Engineer: A lone arginine juts from a loop at this site, beside strands and a short helix. The target is a YcxB-like C-terminal domain-containing protein from Clostridium: MGYFLCSKHISKKNIEMIKEFSKENSFKIKTIFNEDGAVINNLTTSSKVEIKYESFVRFEETSNMYLLITRSGQQSFIFKKCLNDEEINSFKDFIKEKCKNIKWDSR

The starting binder is a nanobody: QVQLQESGGGLVQAGGSLRLSCAASGHSISTYNVGWFRQAPGKEREFVGAIAGDGGEWSYADSVKDRFTISRDNAKNTVYLEMNNLKPEDTAVYYCAARSRNKPLSVYPSDYDYWGQGTQVTVSS

Modelled complex:
């Protein structure tokens, strides 16, 4: 049996999330939404991808998570259980303001 | 099929700068994500950095972050690697490589479908 942990730091200027998953293979991914763009830092593989907000073209919401998708198919997963209700509203407002090229899910 | 050709390598003193070019022919470079890799003698080919076809996503290896910059000029069908503050450990053959822009950036050479022939960079102390 593994574990799932998340931590977050949310301010007017950025949103920082760390997701740690340990089941069959452990993962630790730090995602930062800055004023100018997003950074997805896979701390397990020591890889980092920087993304301009205009490269995000799709935003999806499921019962458990939010999914941001770029033109290249790069995905950023945000689990709803990592955010309280106020943080969810702040997150959605932040993404809507920053990601001008998203075709929003009409739901 | 895109053909890639690197240029701009050479001998440079430590602390110096070089700019490599990855010129594409046969196809528009804008339909590809481009990665830069390097291979020092006796070592495996290692990731340097990558940039998405639209220029809106990029990645750098920790060892070159803040010293190297990847840019693209789609009008010239070329991707650049600007290398600053070069160190002897940067000595290697540098390759550019391409994969479909519809796939994420990758640090793995096996994920790239098209490769240049390489250009030598030698950094003396």
């Amino acid at each position: 049996m593994g574990y799932f942990l998340c931590s977050k730091h949310i301010s007017k200027k950025n949103i920082e999330m760390i997701k740690e998953f340990s089941k069959e293979n452990s993962f630790k991914i730090k995602t930062i939404f800055n004023e100018d763009g997003a950074v997805i830092n896979n701390l397990t593989t020591s890889s980092k991808v920087e993304i301009k907000y205009e490269s995000f073209v799709r935003f999806e919401e499921t019962s458990n998570m939010y999914l941001l998708i770029t033109r290249s198919g790069q995905q950023s997963f945000i689990f709803k259980k990592c955010l309280n209700d106020e943080e969810i509203n702040s997150f959605k407002d932040f993404i809507k303001e920053k990601c001008k090229n998203i075709k929003w899910d009409s739901r | 099929q895109v053909q890639l050709q690197e240029s701009g390598g050479g001998l440079v003193q430590a602390g110096g700068s070089l700019r490599l070019s990855c010129a594409a022919s046969g196809h528009s470079i804008s339909t590809y994500n481009v990665g830069w890799f390097r291979q020092a003698p006796g070592k495996e080919r290692e990731f340097v950095g990558a940039i998405a076809g639209d220029g809106g996503e990029w990645s750098y290896a920790d060892s070159v972050k803040d010293r190297f910059t990847i840019s693209r000029d789609n009008a010239k069908n070329t991707v650049y690697l600007e290398m600053n503050n070069l160190k002897p450990e940067d000595t290697a053959v540098y390759y550019c490589a391409a994969r479909s822009r519809n796939k994420p950036l990758s640090v793995y050479p096996s994920d790239y479908d098209y490769w240049g022939q390489g250009t030598q960079v030698t950094v003396s102390s």

Analyst: That is the target's Arg71, which forms a salt bridge with binder Asp54. Numbering is sequential along each chain, not an antibody scheme. All structures and binding effects here are computed, not measured. Swapped residues are always the binder's, and the partners they touch are the target's.

Engineer: Take Asn33→Lys with Ser59→Trp. Asn33 in CDR1 grazes Ser72, while Ser59 in CDR2 hydrogen-bonds to the Lys48 backbone and rests on Val49. Characterise the outcome.

Analyst: Greatly impaired predicted binding, with no reliable pose. Tryptophan may be too bulky beside the target strand, though lysine could also contribute.

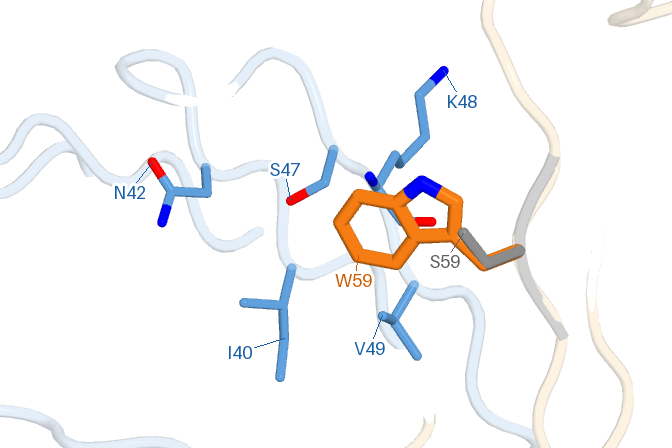
Ser59→Trp overlaid on the earlier pose near Ser47, Lys48 and Val49, with the old side chain gray, the new one orange and target residues blue. Each close-up shows one of several predicted models, with close polar atoms joined by dashes; only those that persist from model to model count as bonds in the text.

Engineer: In CDR2, Gly55 brushes Lys52, and Gly56 makes backbone hydrogen bonds to Lys52 and Ser55. How do Gly55→Asn and Gly56→Ile alter the interaction?

Analyst: The modelled interaction is sharply diminished, with no convincing placement. Losing both glycines may restrict the loop's shape.

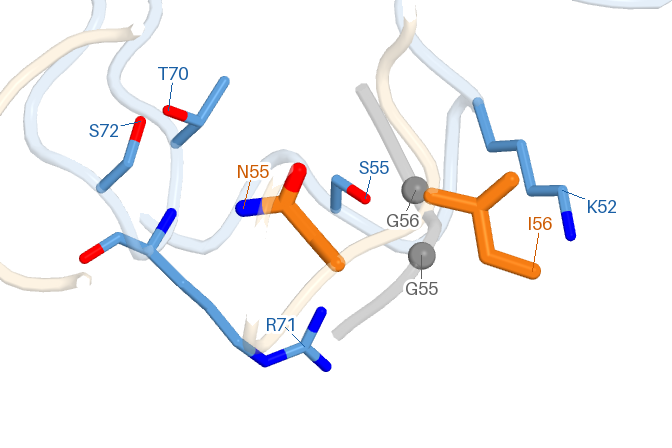
Gly55→Asn and Gly56→Ile overlaid on the earlier pose near Lys52, Ser55 and Arg71.

Engineer: Is Gly56→Leu with Arg101→His bad news? Gly56 makes those backbone bonds, and Arg101 in CDR3 skims Arg71 and Ser72.

Analyst: No, the prediction is good news, and this becomes the parent sequence. Leu56 keeps the Lys52 backbone bond and lies against Lys52, Glu54 and Ser55, while His101 only grazes Ser72. Binder Glu57 gains a hydrogen bond to Ser55, and binder Lys103 loses its backbone bond to Ser72. Leucine's added packing plausibly helps, though neither swap is isolated.

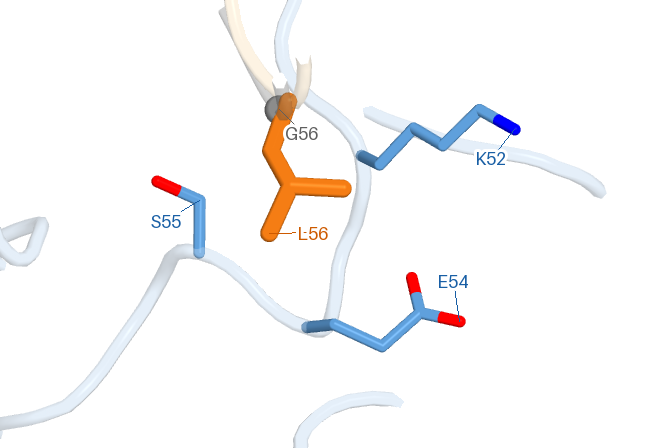
Gly56→Leu beside Lys52, Glu54 and Ser55.

Engineer: Leu56→Gln with Ser59→His changes that leucine and the serine against Lys48 and Val49. What is the outcome?

Analyst: Much weaker predicted binding and no dependable pose. Glutamine may pack less well, or histidine may crowd the strand.

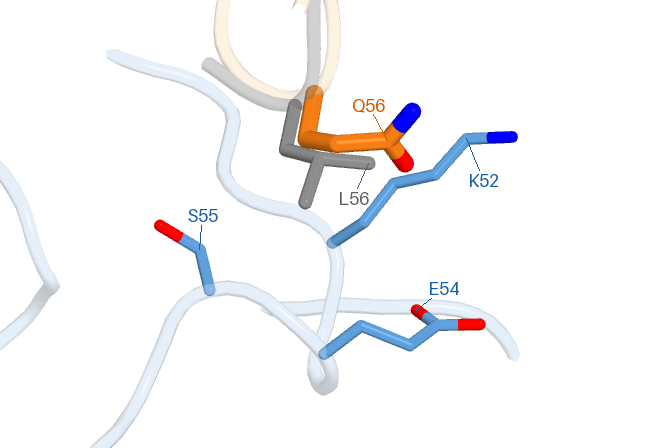
Leu56→Gln overlaid on the earlier pose near Lys52, Glu54 and Ser55.

Engineer: What do Leu56→Ser and Ser59→Asp do to those same contacts?

Analyst: The computed interaction is greatly diminished, and the pose is uncertain. Serine offers little packing surface, and aspartate may put a charge where water is scarce.

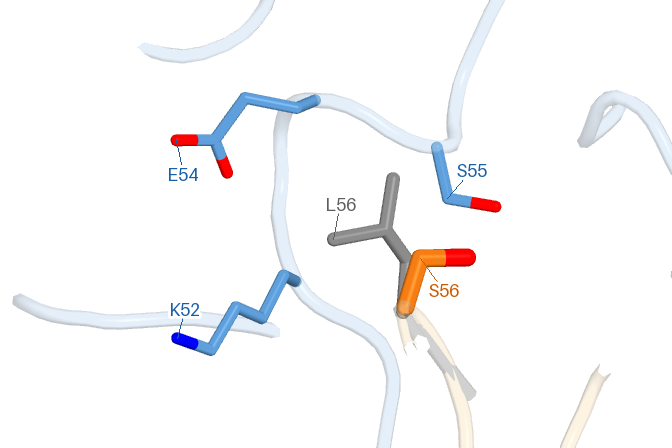
Leu56→Ser overlaid on the earlier pose near Lys52, Glu54 and Ser55.

Engineer: Is Leu56→Gln with Pro104→His bad news? Leu56 covers Lys52, and Pro104 in CDR3 leans on Gln74.

Analyst: Yes, very bad in the prediction, with no trustworthy pose. Glutamine is common to two setbacks, but losing proline's rigidity could also matter.

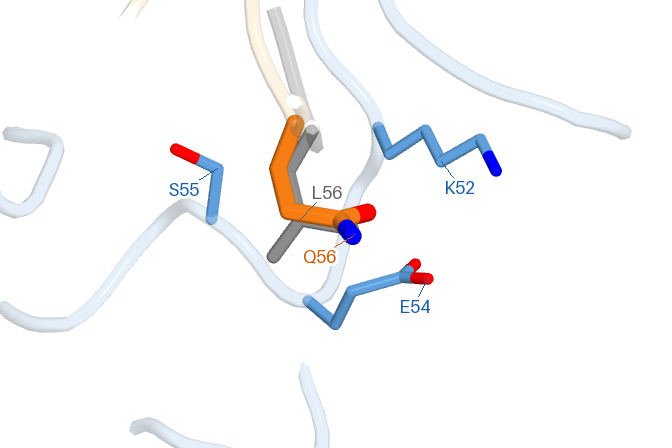
Leu56→Gln beside Lys52, Glu54 and Ser55.

Engineer: Consider Leu56→Arg, at the Lys52 contact, with Asn102→Gly, where asparagine skims Ser72. How does binding fare?

Analyst: It is predicted to be severely impaired, without a settled pose. Arginine might pair with target Glu54, but it also brings positive charge near Lys52, and glycine may loosen CDR3.

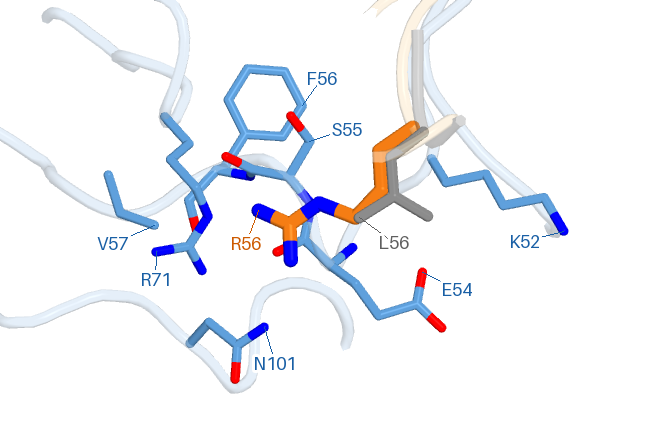
Leu56→Arg overlaid on the earlier pose near Lys52, Glu54, Ser55 and Arg71.

Engineer: In CDR3, Lys103 now only brushes Ser72, and Leu105 brushes Val49. How do Lys103→Arg and Leu105→Phe alter the interaction?

Analyst: The predicted interaction is enhanced, making this the parent sequence. Arg103 remains marginal, but Phe105 packs against Val49. In the binder's framework, Tyr60 and Asp62 gain backbone bonds to Lys48 and Ser46 respectively. The larger hydrophobic ring may help seat the binder along the strand, though arginine's share is unknown.

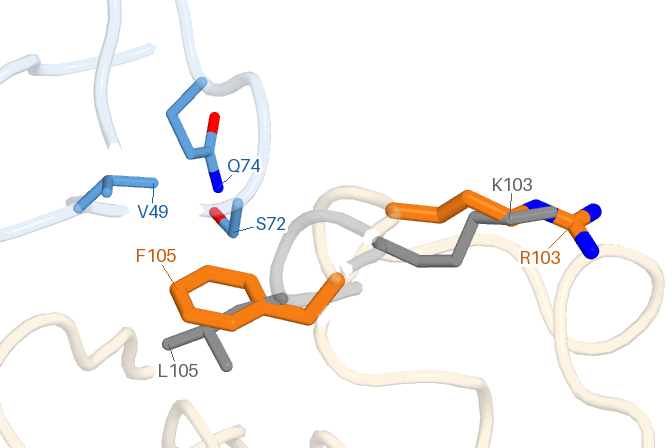
Leu105→Phe and Lys103→Arg beside Val49, Ser72 and Gln74.

Engineer: Glu57 hydrogen-bonds to Ser55, Thr70 and Ser72 and lies against Ile51, Thr70 and Gln74. Tyr108 grazes Thr45. Is Glu57→Phe with Tyr108→Val bad news?

Analyst: Yes, predicted binding is far worse, with no clear placement. Phenylalanine cannot accept hydrogen bonds from those target hydroxyls, which is a likely cost.

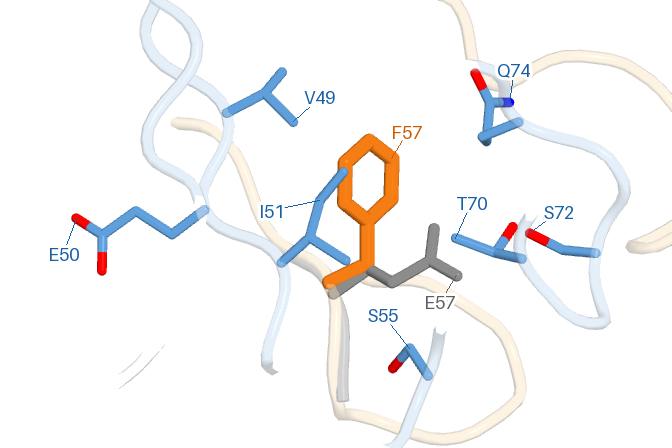
Glu57→Phe beside Ile51, Ser55, Thr70 and Ser72.

Engineer: Pro104 now nestles against Ser72, Gly73 and Gln74, and Phe105 against Val49. Characterise Pro104→Ser with Phe105→Thr.

Analyst: Heavily impaired binding is expected, and no reliable pose emerges. Small polar side chains probably cannot replace the packing of two rings.

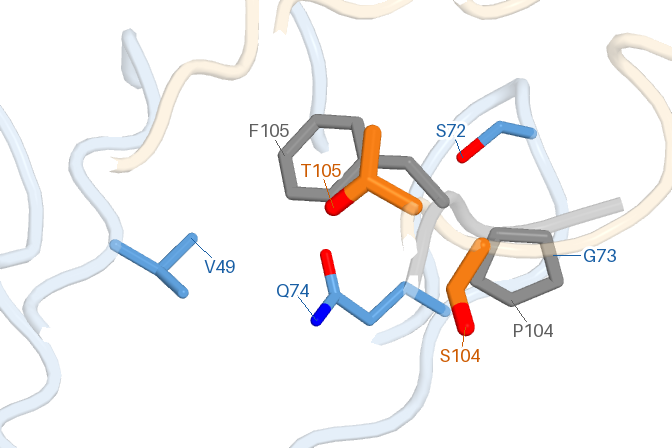
Pro104→Ser and Phe105→Thr beside Val49, Ser72, Gly73 and Gln74.

Engineer: How does Pro104→Leu with Tyr108→Val affect things, given proline's fit at Ser72 to Gln74 and tyrosine's light touch on Thr45?

Analyst: The modelled interaction is greatly diminished. Leu104 packs only against Gly73, and Val108 makes no lasting contact. Binder Tyr60 and Asp62 lose their backbone bonds, binder Glu57 lets go of Ser55, and binder Lys65 nears the like-charged Lys48. Such scattered changes suggest the whole binder shifts.

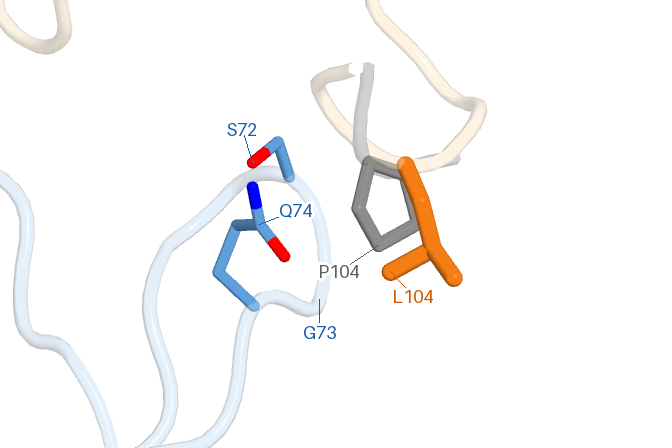
Pro104→Leu beside Ser72, Gly73 and Gln74.

Engineer: Is Phe105→Glu with Tyr108→Gln bad news? Those rings respectively cover Val49 and skim Thr45.

Analyst: Yes, the predicted loss is large, and the pose is unresolved. A carboxylate probably suits hydrophobic Val49 poorly.

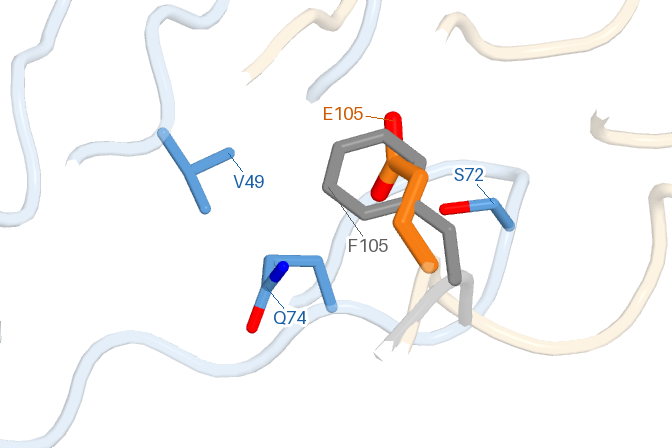
Phe105→Glu beside Val49, Ser72 and Gln74.

Engineer: Glu57→His with Ser59→Leu replaces the hydrogen-bonding partners of Ser55, Thr70, Ser72 and Lys48. What is the outcome?

Analyst: Greatly impaired predicted binding, with no credible pose. Histidine may not reproduce glutamate's network, and leucine lacks serine's hydroxyl.

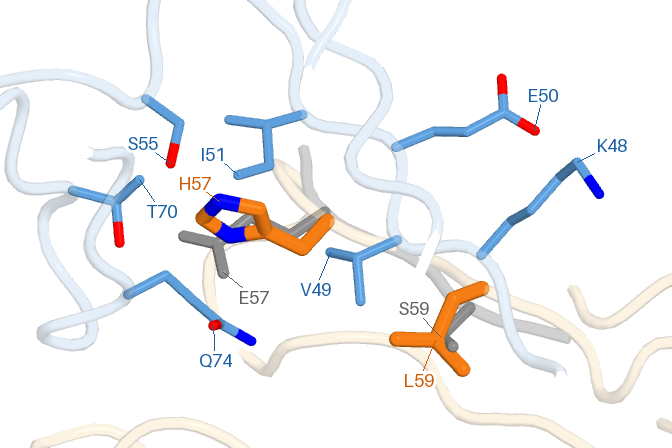
Glu57→His and Ser59→Leu overlaid on the earlier pose near Lys48, Val49, Ser55 and Thr70.

Engineer: Arg103 grazes Ser72, and Phe105 rests on Val49. What do Arg103→Trp and Phe105→Leu do to the interaction?

Analyst: It is much diminished in the prediction. Trp103 stays marginal, and Leu105 hardly reaches Val49. Binder Tyr60 loses its Lys48 bond, and binder Val107 its packing on Thr45. That fits a supporting role for phenylalanine, although position 103 changes too.

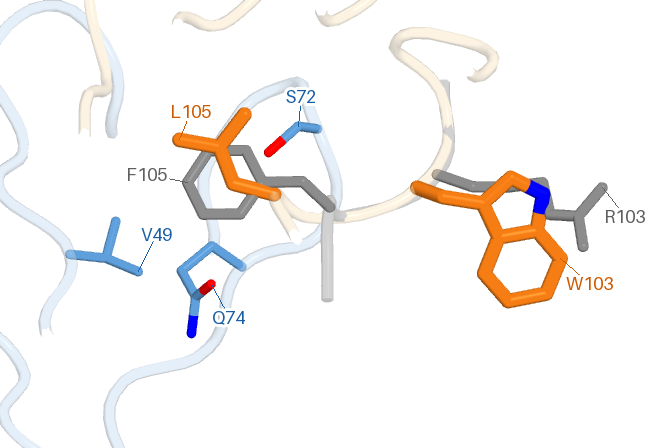
Phe105→Leu and Arg103→Trp beside Val49, Ser72 and Gln74.

Engineer: Is Leu56→Ile with Tyr108→Glu bad news? Leucine spans Lys52, Glu54 and Ser55, while tyrosine brushes Thr45.

Analyst: Yes, modelled binding falls steeply, leaving no firm pose. Isoleucine branches nearer the backbone and may fit badly. However, every variant replacing Tyr108 also fares poorly, which its faint contact does not explain.

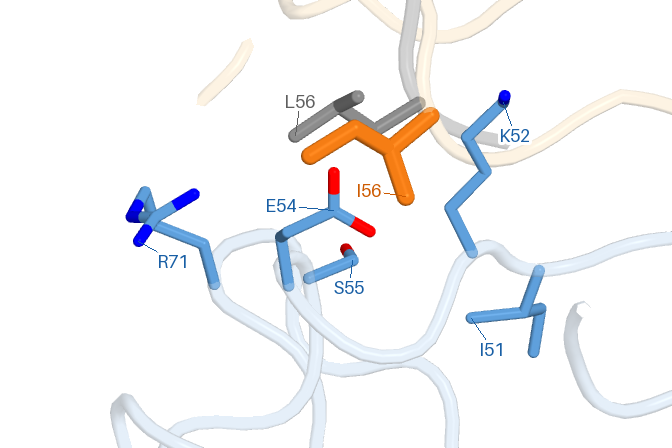
Leu56→Ile overlaid on the earlier pose near Lys52, Glu54 and Ser55.

Engineer: Trp58 pairs backbones with Glu50 and lies over Glu50 and Lys52. Ser59 bonds to Lys48 and touches Val49. Characterise Trp58→Met with Ser59→Lys.

Analyst: Severely impaired predicted binding. Met58 keeps the Glu50 contacts but loses Lys52, and Lys59 keeps Val49 but loses the Lys48 bond. Binder Pro104 comes away from Ser72, Gly73 and Gln74. Binder Asp62 and Lys65 gain hydrogen bonds to Ser47 and Asn41 respectively, apparently too little to compensate.

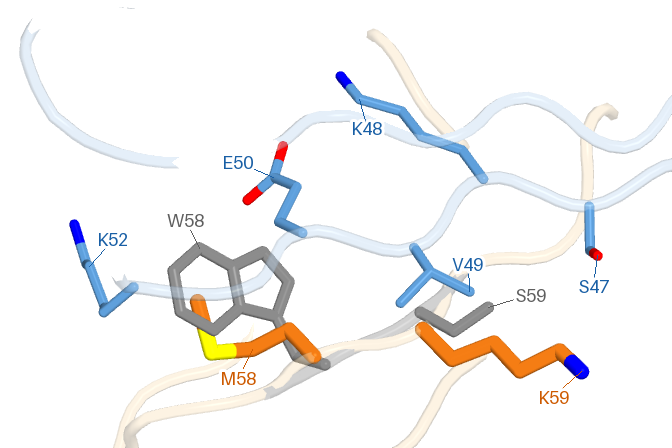
Trp58→Met and Ser59→Lys beside Lys48, Val49, Glu50 and Lys52.

Engineer: Which design comes out best overall?

Analyst: The one carrying Gly56→Leu, Arg101→His, Lys103→Arg and Leu105→Phe. Its predicted binding is far better than the starting design's, with moderate confidence in the interface. Its sequence is: QVQLQESGGGLVQAGGSLRLSCAASGHSISTYNVGWFRQAPGKEREFVGAIAGDGLEWSYADSVKDRFTISRDNAKNTVYLEMNNLKPEDTAVYYCAARSHNRPFSVYPSDYDYWGQGTQVTVSS

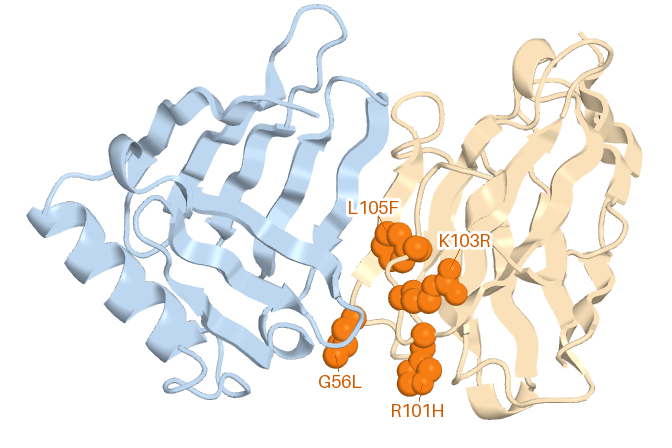
The final complex, with the target pale blue, the binder pale orange and side chains that differ from the start as orange spheres.

Engineer: What does this target want from a binder?

Analyst: The predictions favor backbone pairing along the target's Ser46 to Lys52 stretch, supplied by binder Leu56, Trp58, Tyr60 and Asp62. On the binder, they favor leucine at 56, a broad aromatic at 58 and a small hydroxyl-bearing side chain at 59. Glu57 serves the target hydroxyls of Ser55, Thr70 and Ser72, while Asp54 and Asp62 pair with target Arg71 and Lys48. In CDR3, the favored residues are proline at 104 against Ser72 to Gln74 and phenylalanine at 105 over Val49.

The predictions argue against polar side chains or isoleucine at 56, bulk or charge at 59, smaller or polar residues at 105, and replacing Glu57, Trp58, Pro104 or Tyr108. Because every variant pairs two swaps, each single-position preference remains an inference.